# Fitting a nanobody to the aromatic surface of a DUF427 protein

The site on this DUF427 domain-containing protein from Rhodospirillales posed a mixed chemical problem. Tyrosines, a tryptophan and prolines offered nonpolar surface, but lysines, glutamates and the tyrosine hydroxyls also needed polar partners. All structures and outcomes here were computed, and none was tested by experiment.

Target sequence: MTDESHRAEISMAGEPYVAKVAGVTVARSDRAMVLEEVYGEKSYPPVIYFPREDVAAESLQPTDHHSHCPIKGDASYFTVKADGEALENAAWTYPQPLPQAAAVKGYVAFYPDKVIVERA

Starting nanobody: QVQLQESGGGTVQPGGSLKLSCSAAPEFMAFVKVVGWFRQAPGQEREFVAGIVMRDGTTYYADSVKGRFTISRDNAMNAVYLQMNSVKAEDTAVYYCAAKFELNLKFREKDFDYWGQGTQVTVSS

Folding the sequences together gives this model.
Amino acid sequence: MTDESHRAEISMAGEPYVAKVAGVTVARSDRAMVLEEVYGEKSYPPVIYFPREDVAAESLQPTDHHSHCPIKGDASYFTVKADGEALENAAWTYPQPLPQAAAVKGYVAFYPDKVIVERA
Amino acid sequence: QVQLQESGGGTVQPGGSLKLSCSAAPEFMAFVKVVGWFRQAPGQEREFVAGIVMRDGTTYYADSVKGRFTISRDNAMNAVYLQMNSVKAEDTAVYYCAAKFELNLKFREKDFDYWGQGTQVTVSS
């Protein structure tokens, strides 16, 4: 179900991105996607999504936390580990997204206040 | 579509406790700077209850709930809680979670941009 007031659009970032914890790279991708979300007349800041295979597998520990978005589906979460740091529930993924989020099925995104995501 | 989802409402005895939750999708919560709980009893205006600054966890309370209610957040900052202890009949209201992307310490209803649908709390006497 798509509500005109709440929508998401996904596109290729078109340039390389990295995600870092305390200076340690936990993800690097030339295939990152950008998710842009609008609610009414208000836009959210864009979110960078990394293909799962471009995220260091040892950096992600699944947790029992879940959340729901009415247009993207159910998110699952990971603790992000690097360099002795463990950032609880600092990353998420949509394993079975709703149609508007289909292009990022299984991709991983990070909370920006815990994980630095920037152009490489 | 509702960005914020409240849960945990229900009936509680005077002197009892209840925990309300407010959550949203991570893309939304990632950019929220301030979350507030408000309440509205029949015949009254919606009033501020408690607020939290997401970045540093600083909390603010209405005088009527200080010492009885605690606002908190989880480590992922994708959920905010209102722990209601020592509840009184006057706490009966619909409780609303509200959020804004701007960091400011204004806690009027009009200062918040996003609202949940509310959850009923009833203190039975």

Residues are numbered sequentially along each chain, without an antibody numbering scheme. Each round made one substitution in the baseline, the best design up to that point.

## Round 1: A30G

The binder's Ala30, in CDR1, rested against the target's Tyr111 and Pro112. Per the model, A30G probably did little to affinity, and it was not kept. Glycine only grazed those residues, while the binder's Phe101 gained contact with the target's Pro45. The alanine methyl apparently contributed little.

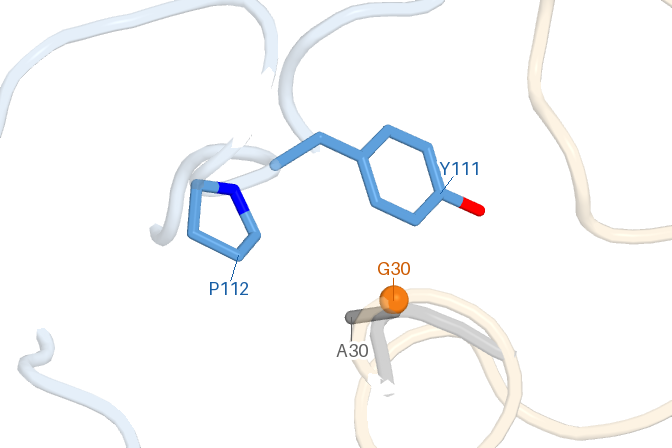
A30G beside Tyr111 and Pro112, with the old side chain in gray, the new one in orange and target residues in blue. Throughout, dashed lines are the polar contacts of just the one model drawn; the text goes by what most predictions agree on, which may be fewer bonds.

## Round 2: D113V

The binder's Asp113, in CDR3, formed a salt bridge with the target's Lys42. D113V was likely very detrimental to binding relative to the baseline, and was dropped. The variant could not be placed reliably on the target. Valine cannot pair with lysine, so the lost charge was a plausible cause.

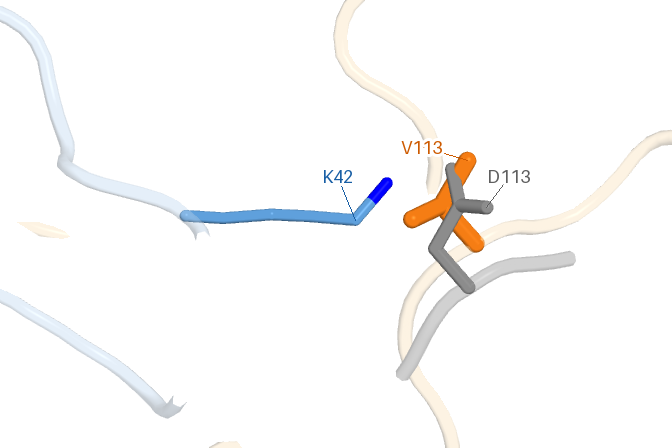
The binder's D113V substitution near the target's Lys42.

## Round 3: P26G

The binder's Pro26, in CDR1, nestled against the target's Tyr77, Trp92 and Tyr111. Following P26G, predicted binding was reduced, so proline stayed. No dependable pose emerged. Glycine probably both removed a ring suited to aromatic faces and loosened the loop's backbone.

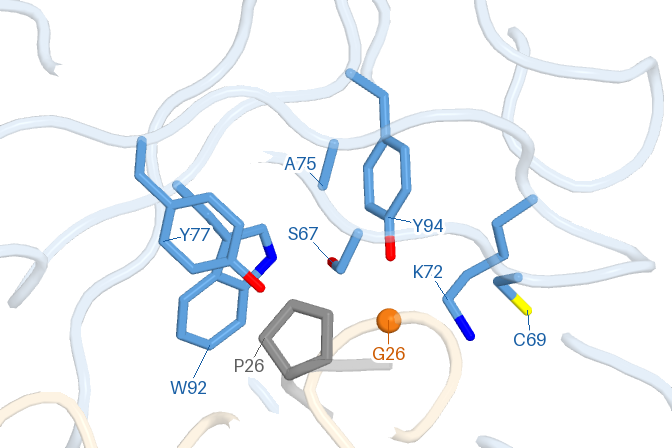
P26G laid onto the baseline pose, near the target's Tyr77, Trp92 and Tyr94.

## Round 4: F31M

The binder's Phe31, also in CDR1, lay across the target's Pro45, Val47 and Pro112. Per the model, F31M probably lowered affinity, and it was set aside. Methionine retained only the Pro45 contact. Although hydrophobic, its narrow chain seemed unable to span the patch as the flat ring had.

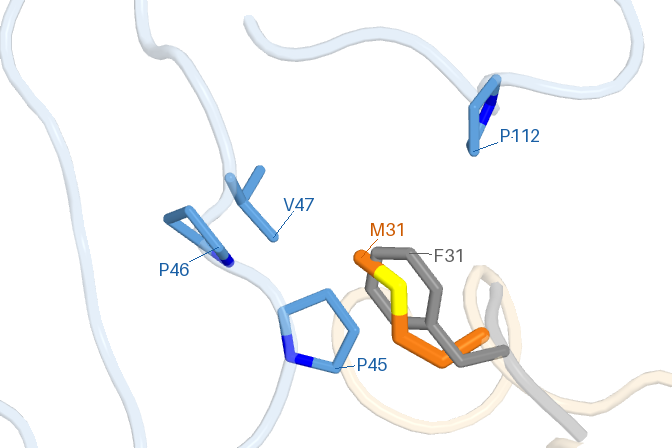
F31M with the target's Pro45, Pro46, Val47 and Pro112.

## Round 5: Y114R

The binder's Tyr114, in CDR3, leaned on the target's Tyr39 and Lys42. Y114R was likely detrimental to binding, and the baseline stood. The model found no convincing placement. A positive charge beside Lys42 may have repelled it or competed for the binder's neighboring Asp113.

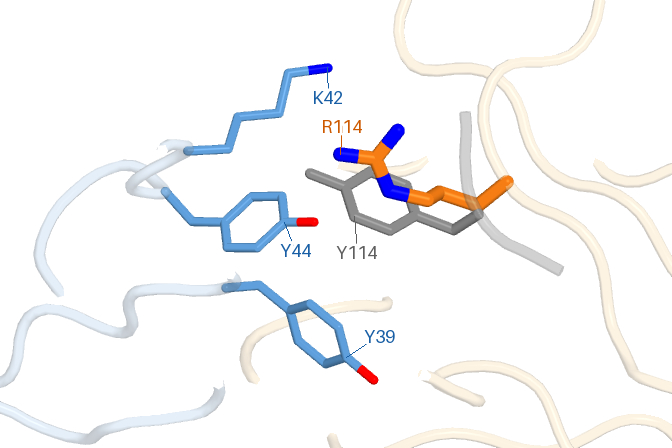
Y114R near the target's Tyr39, Lys42 and Tyr44.

## Round 6: P26M

This substitution replaced the binder's Pro26, which touched the target's Tyr77, Trp92 and Tyr111, with a longer nonpolar residue. Following P26M, predicted binding fell sharply, and the variant was discarded. Its pose was uncertain, suggesting that hydrophobicity could not stand in for proline's compact shape.

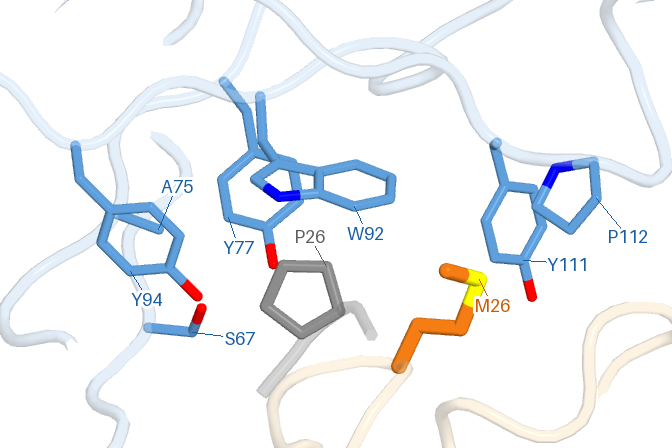
P26M among the target's Tyr77, Trp92 and Tyr111.

## Round 7: Y114T

Threonine replaced the binder's Tyr114, the ring against the target's Tyr39 and Lys42. Per the model, Y114T probably left affinity about the same, and it was not adopted. Threonine only brushed the target's Tyr44, while the binder's Ala76 gained contact with the target's His65. The ring thus seemed dispensable, which pointed to charge or length as arginine's problem.

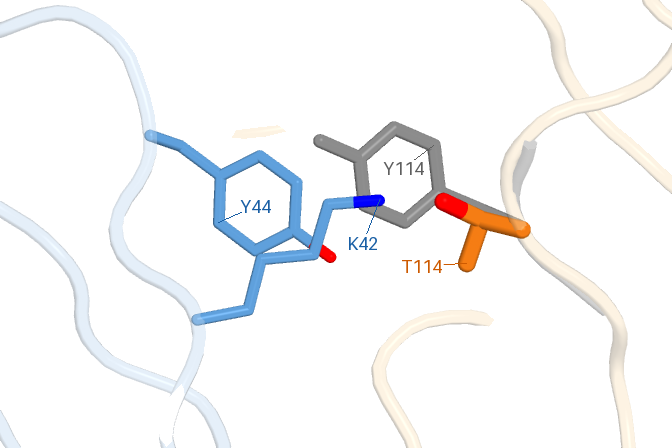
Y114T near the target's Lys42 and Tyr44, with the old binder laid onto the new pose.

## Round 8: P26S

A small polar residue took the place of the binder's Pro26 against the target's Tyr77, Trp92 and Tyr111. P26S was likely highly detrimental to binding, and was rejected. No trustworthy complex resulted. Serine presumably offered the rings little surface and lacked proline's backbone restraint.

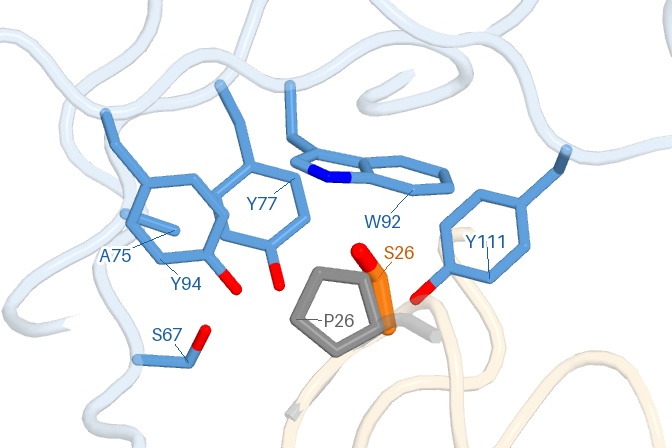
P26S laid onto the baseline pose, near the target's Tyr77, Trp92 and Tyr111.

## Round 9: P26R

Arginine was tried where the binder's Pro26 met the target's Tyr77, Trp92 and Tyr111. Following P26R, predicted binding was greatly reduced, leaving the baseline unchanged. The variant had no reliable pose. Arginine can stack on aromatic rings, but it was probably too long and polar for this recess.

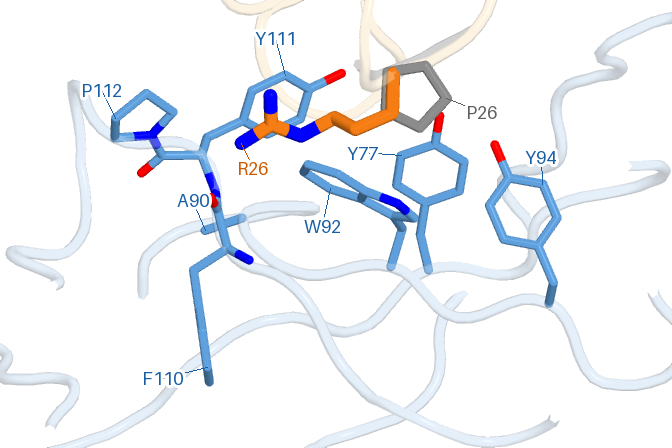
P26R laid onto the baseline pose, near the target's Trp92, Phe110 and Tyr111.

## Round 10: N104S

The binder's Asn104, in CDR3, had no lasting contact with the target. Per the model, N104S probably did not alter affinity appreciably, and it was not carried forward. Serine likewise stayed clear, although the binder's Phe101 picked up the target's Pro45. The position appeared to lie outside the interface.

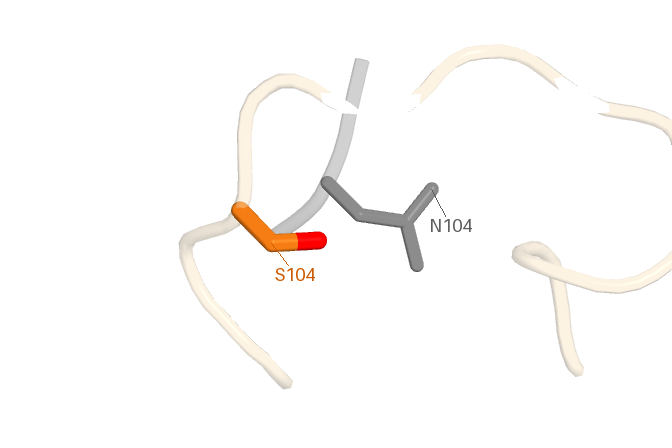
N104S, with no target residue close enough to be drawn.

## Round 11: E27M

The binder's Glu27, in CDR1, formed a salt bridge with the target's Lys72 and hydrogen bonds with Tyr49, Trp92 and Tyr94. It also touched the target's Val47 and sat close to the like-charged Glu37. E27M was likely severely detrimental to binding, and glutamate was retained. The model could not settle on a pose. Losing the polar network probably cost far more than was gained by relieving repulsion from Glu37.

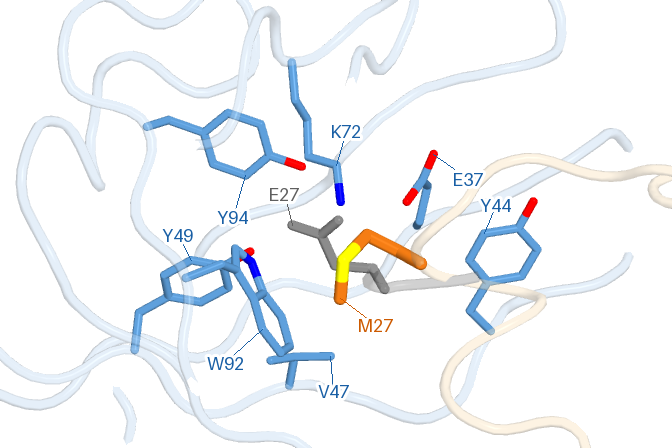
E27M amid the target's Glu37, Tyr49, Lys72, Trp92 and Tyr94.

## Round 12: F28L

The binder's Phe28, in CDR1, rested on the target's Tyr44. Following F28L, predicted binding was enhanced, and this variant became the baseline.

Leucine kept the Tyr44 contact, and the binder's Glu27 now reached that tyrosine too. In the framework, Asn75 let go of the target's Glu88. The binder's Ala76 took up contact with Glu88 and exchanged its packing against the target's Asn89 for a backbone hydrogen bond. The smaller leucine may have let CDR1 seat more closely, though the framework changes could also have contributed.

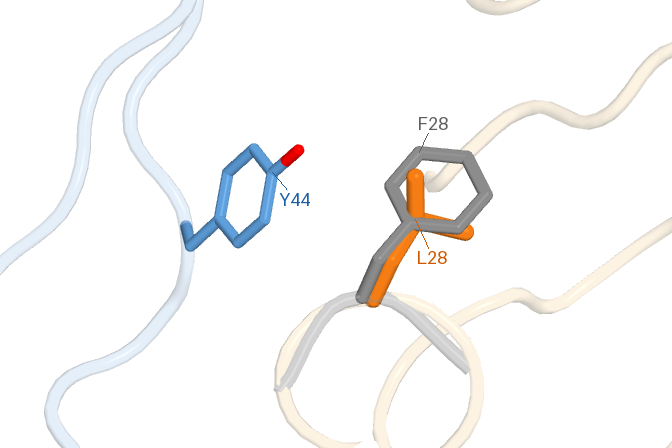
F28L against the target's Tyr44.

## Round 13: P26Y

In the new baseline, the binder's Pro26 touched the target's Ala75 as well as Tyr77, Trp92 and Tyr111. Per the model, P26Y probably lowered affinity, and it was not kept.

The pose shifted. Tyrosine hydrogen-bonded to the target's His6 and Glu37 and lay against His68, Cys69, Pro70 and Lys72. The binder's Gln3 lost a hydrogen bond to the target's His6, and its Glu27 lost contact with Tyr44. The large ring apparently did not fit proline's recess, and its new partners did not make up the loss.

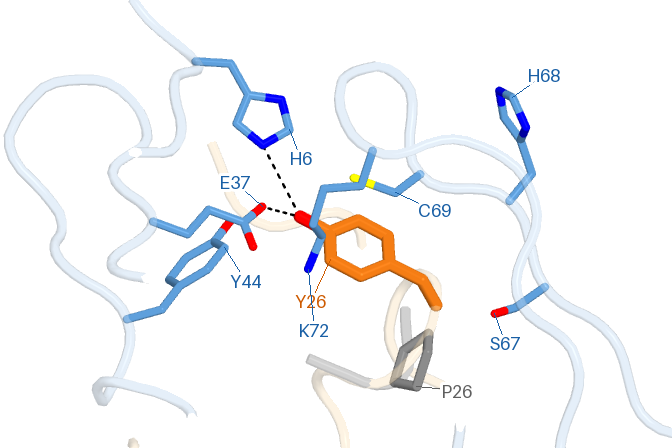
P26Y near the target's His6, Glu37, His68 and Lys72, with the old binder laid onto the new pose.

## Round 14: A30V

A branched side chain replaced the binder's Ala30 against the target's Tyr111 and Pro112. A30V was likely very detrimental to binding relative to the baseline, and was dropped. No credible pose was obtained. Since glycine had been tolerated, crowding was a reasonable explanation.

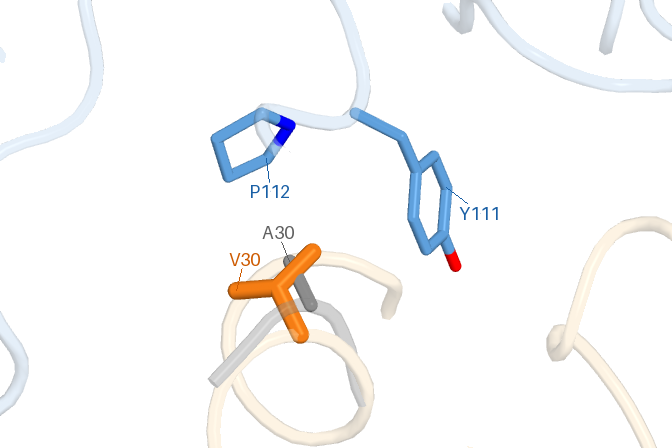
A30V beside the target's Tyr111 and Pro112.

## Round 15: P26V

Valine, close to proline in size, replaced the binder's Pro26 against the target's Ala75, Tyr77, Trp92 and Tyr111. Following P26V, predicted binding was much reduced, so proline remained.

Valine still touched the aromatic residues but not Ala75. The binder's Glu27 lost the target's Tyr44, and its Ala76 moved from the target's Glu88 and Asn89 to His65 and Tyr111. These changes hardly explained so large a drop. Proline's hold on the loop conformation may have mattered as much as its contacts.

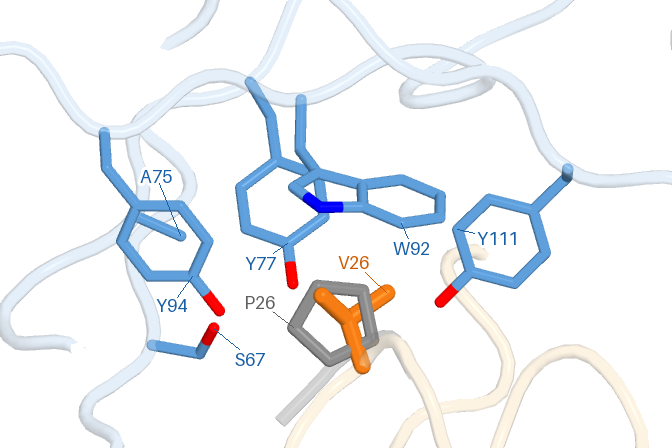
P26V among the target's Ala75, Tyr77, Trp92 and Tyr111.

## Round 16: A30K

Lysine was placed where the binder's Ala30 met the target's Tyr111 and Pro112. Per the model, A30K probably lowered affinity greatly, and it was discarded. The complex could not be modelled with confidence. As with valine, there seemed to be too little room, and the target's nearby Asp113 evidently did not compensate.

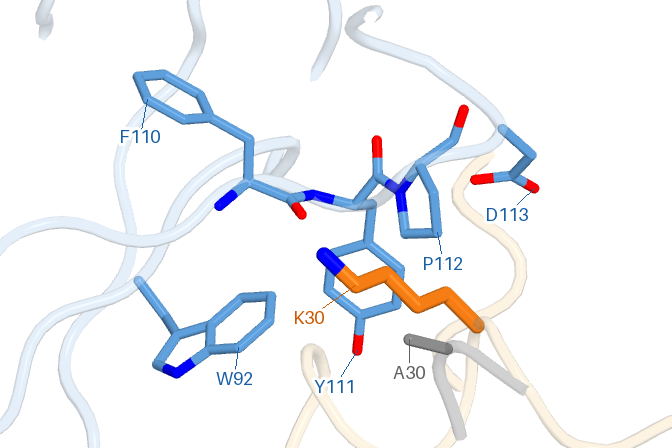
A30K laid onto the baseline pose, near the target's Tyr111, Pro112 and Asp113.

## Round 17: Y114F

In this baseline, the binder's Tyr114 lay against the target's Tyr39 and Tyr44. Y114F was likely beneficial for binding, and it was adopted. Phenylalanine kept both contacts, and the binder's Gln3 gained packing against the target's His6. The hydroxyl had made no hydrogen bond to the target, so removing it may have eased the burial of the ring. The contacts alone did not establish this.

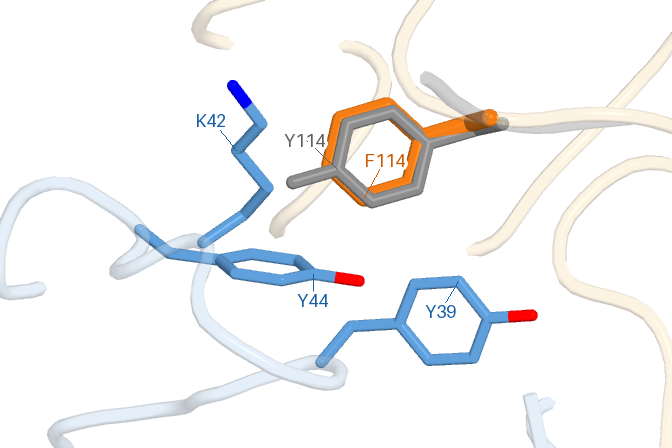
Y114F near the target's Tyr39, Lys42 and Tyr44.

## The design with F28L and Y114F

The best design overall carried F28L and Y114F. Its interface was modelled with confidence, and its predicted binding was far better than that of the starting nanobody.

Final nanobody: QVQLQESGGGTVQPGGSLKLSCSAAPELMAFVKVVGWFRQAPGQEREFVAGIVMRDGTTYYADSVKGRFTISRDNAMNAVYLQMNSVKAEDTAVYYCAAKFELNLKFREKDFDFWGQGTQVTVSS

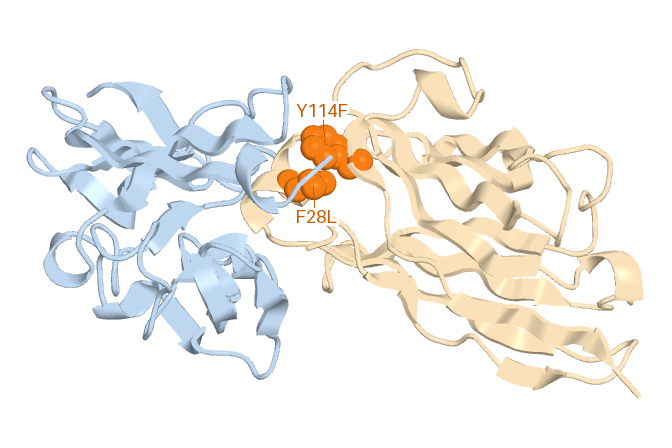
The final complex, with the target in pale blue, the binder in pale orange and the side chains changed by F28L and Y114F as orange spheres.

## What the predictions favored

CDR1 carried the core of the modelled interface. The predictions favored proline at binder position 26, against the target's Tyr77, Trp92 and Tyr111, over all the smaller, larger, polar and nonpolar replacements tried. At position 27 they favored glutamate, paired with the target's Lys72 and hydrogen-bonded to Tyr49, Trp92 and Tyr94, despite the nearby Glu37.

Leucine was preferred to phenylalanine at position 28, against the target's Tyr44. Position 30 accepted alanine or glycine beside the target's Tyr111 and Pro112. Position 31 did better with a phenylalanine ring than with methionine across the target's Pro45, Val47 and Pro112.

In CDR3, the predictions favored aspartate at position 113, facing the target's Lys42, and phenylalanine at 114, although threonine was tolerated there. The binder's Phe101 and framework residues near the N-terminus and in the 73–78 stretch also met the target, but were not varied.

The changes to avoid, according to the predictions, were replacing the binder's Pro26, trading its Glu27 or Asp113 for a nonpolar residue, enlarging position 30, giving up the ring at 31, and putting arginine at 114 beside the target's Lys42.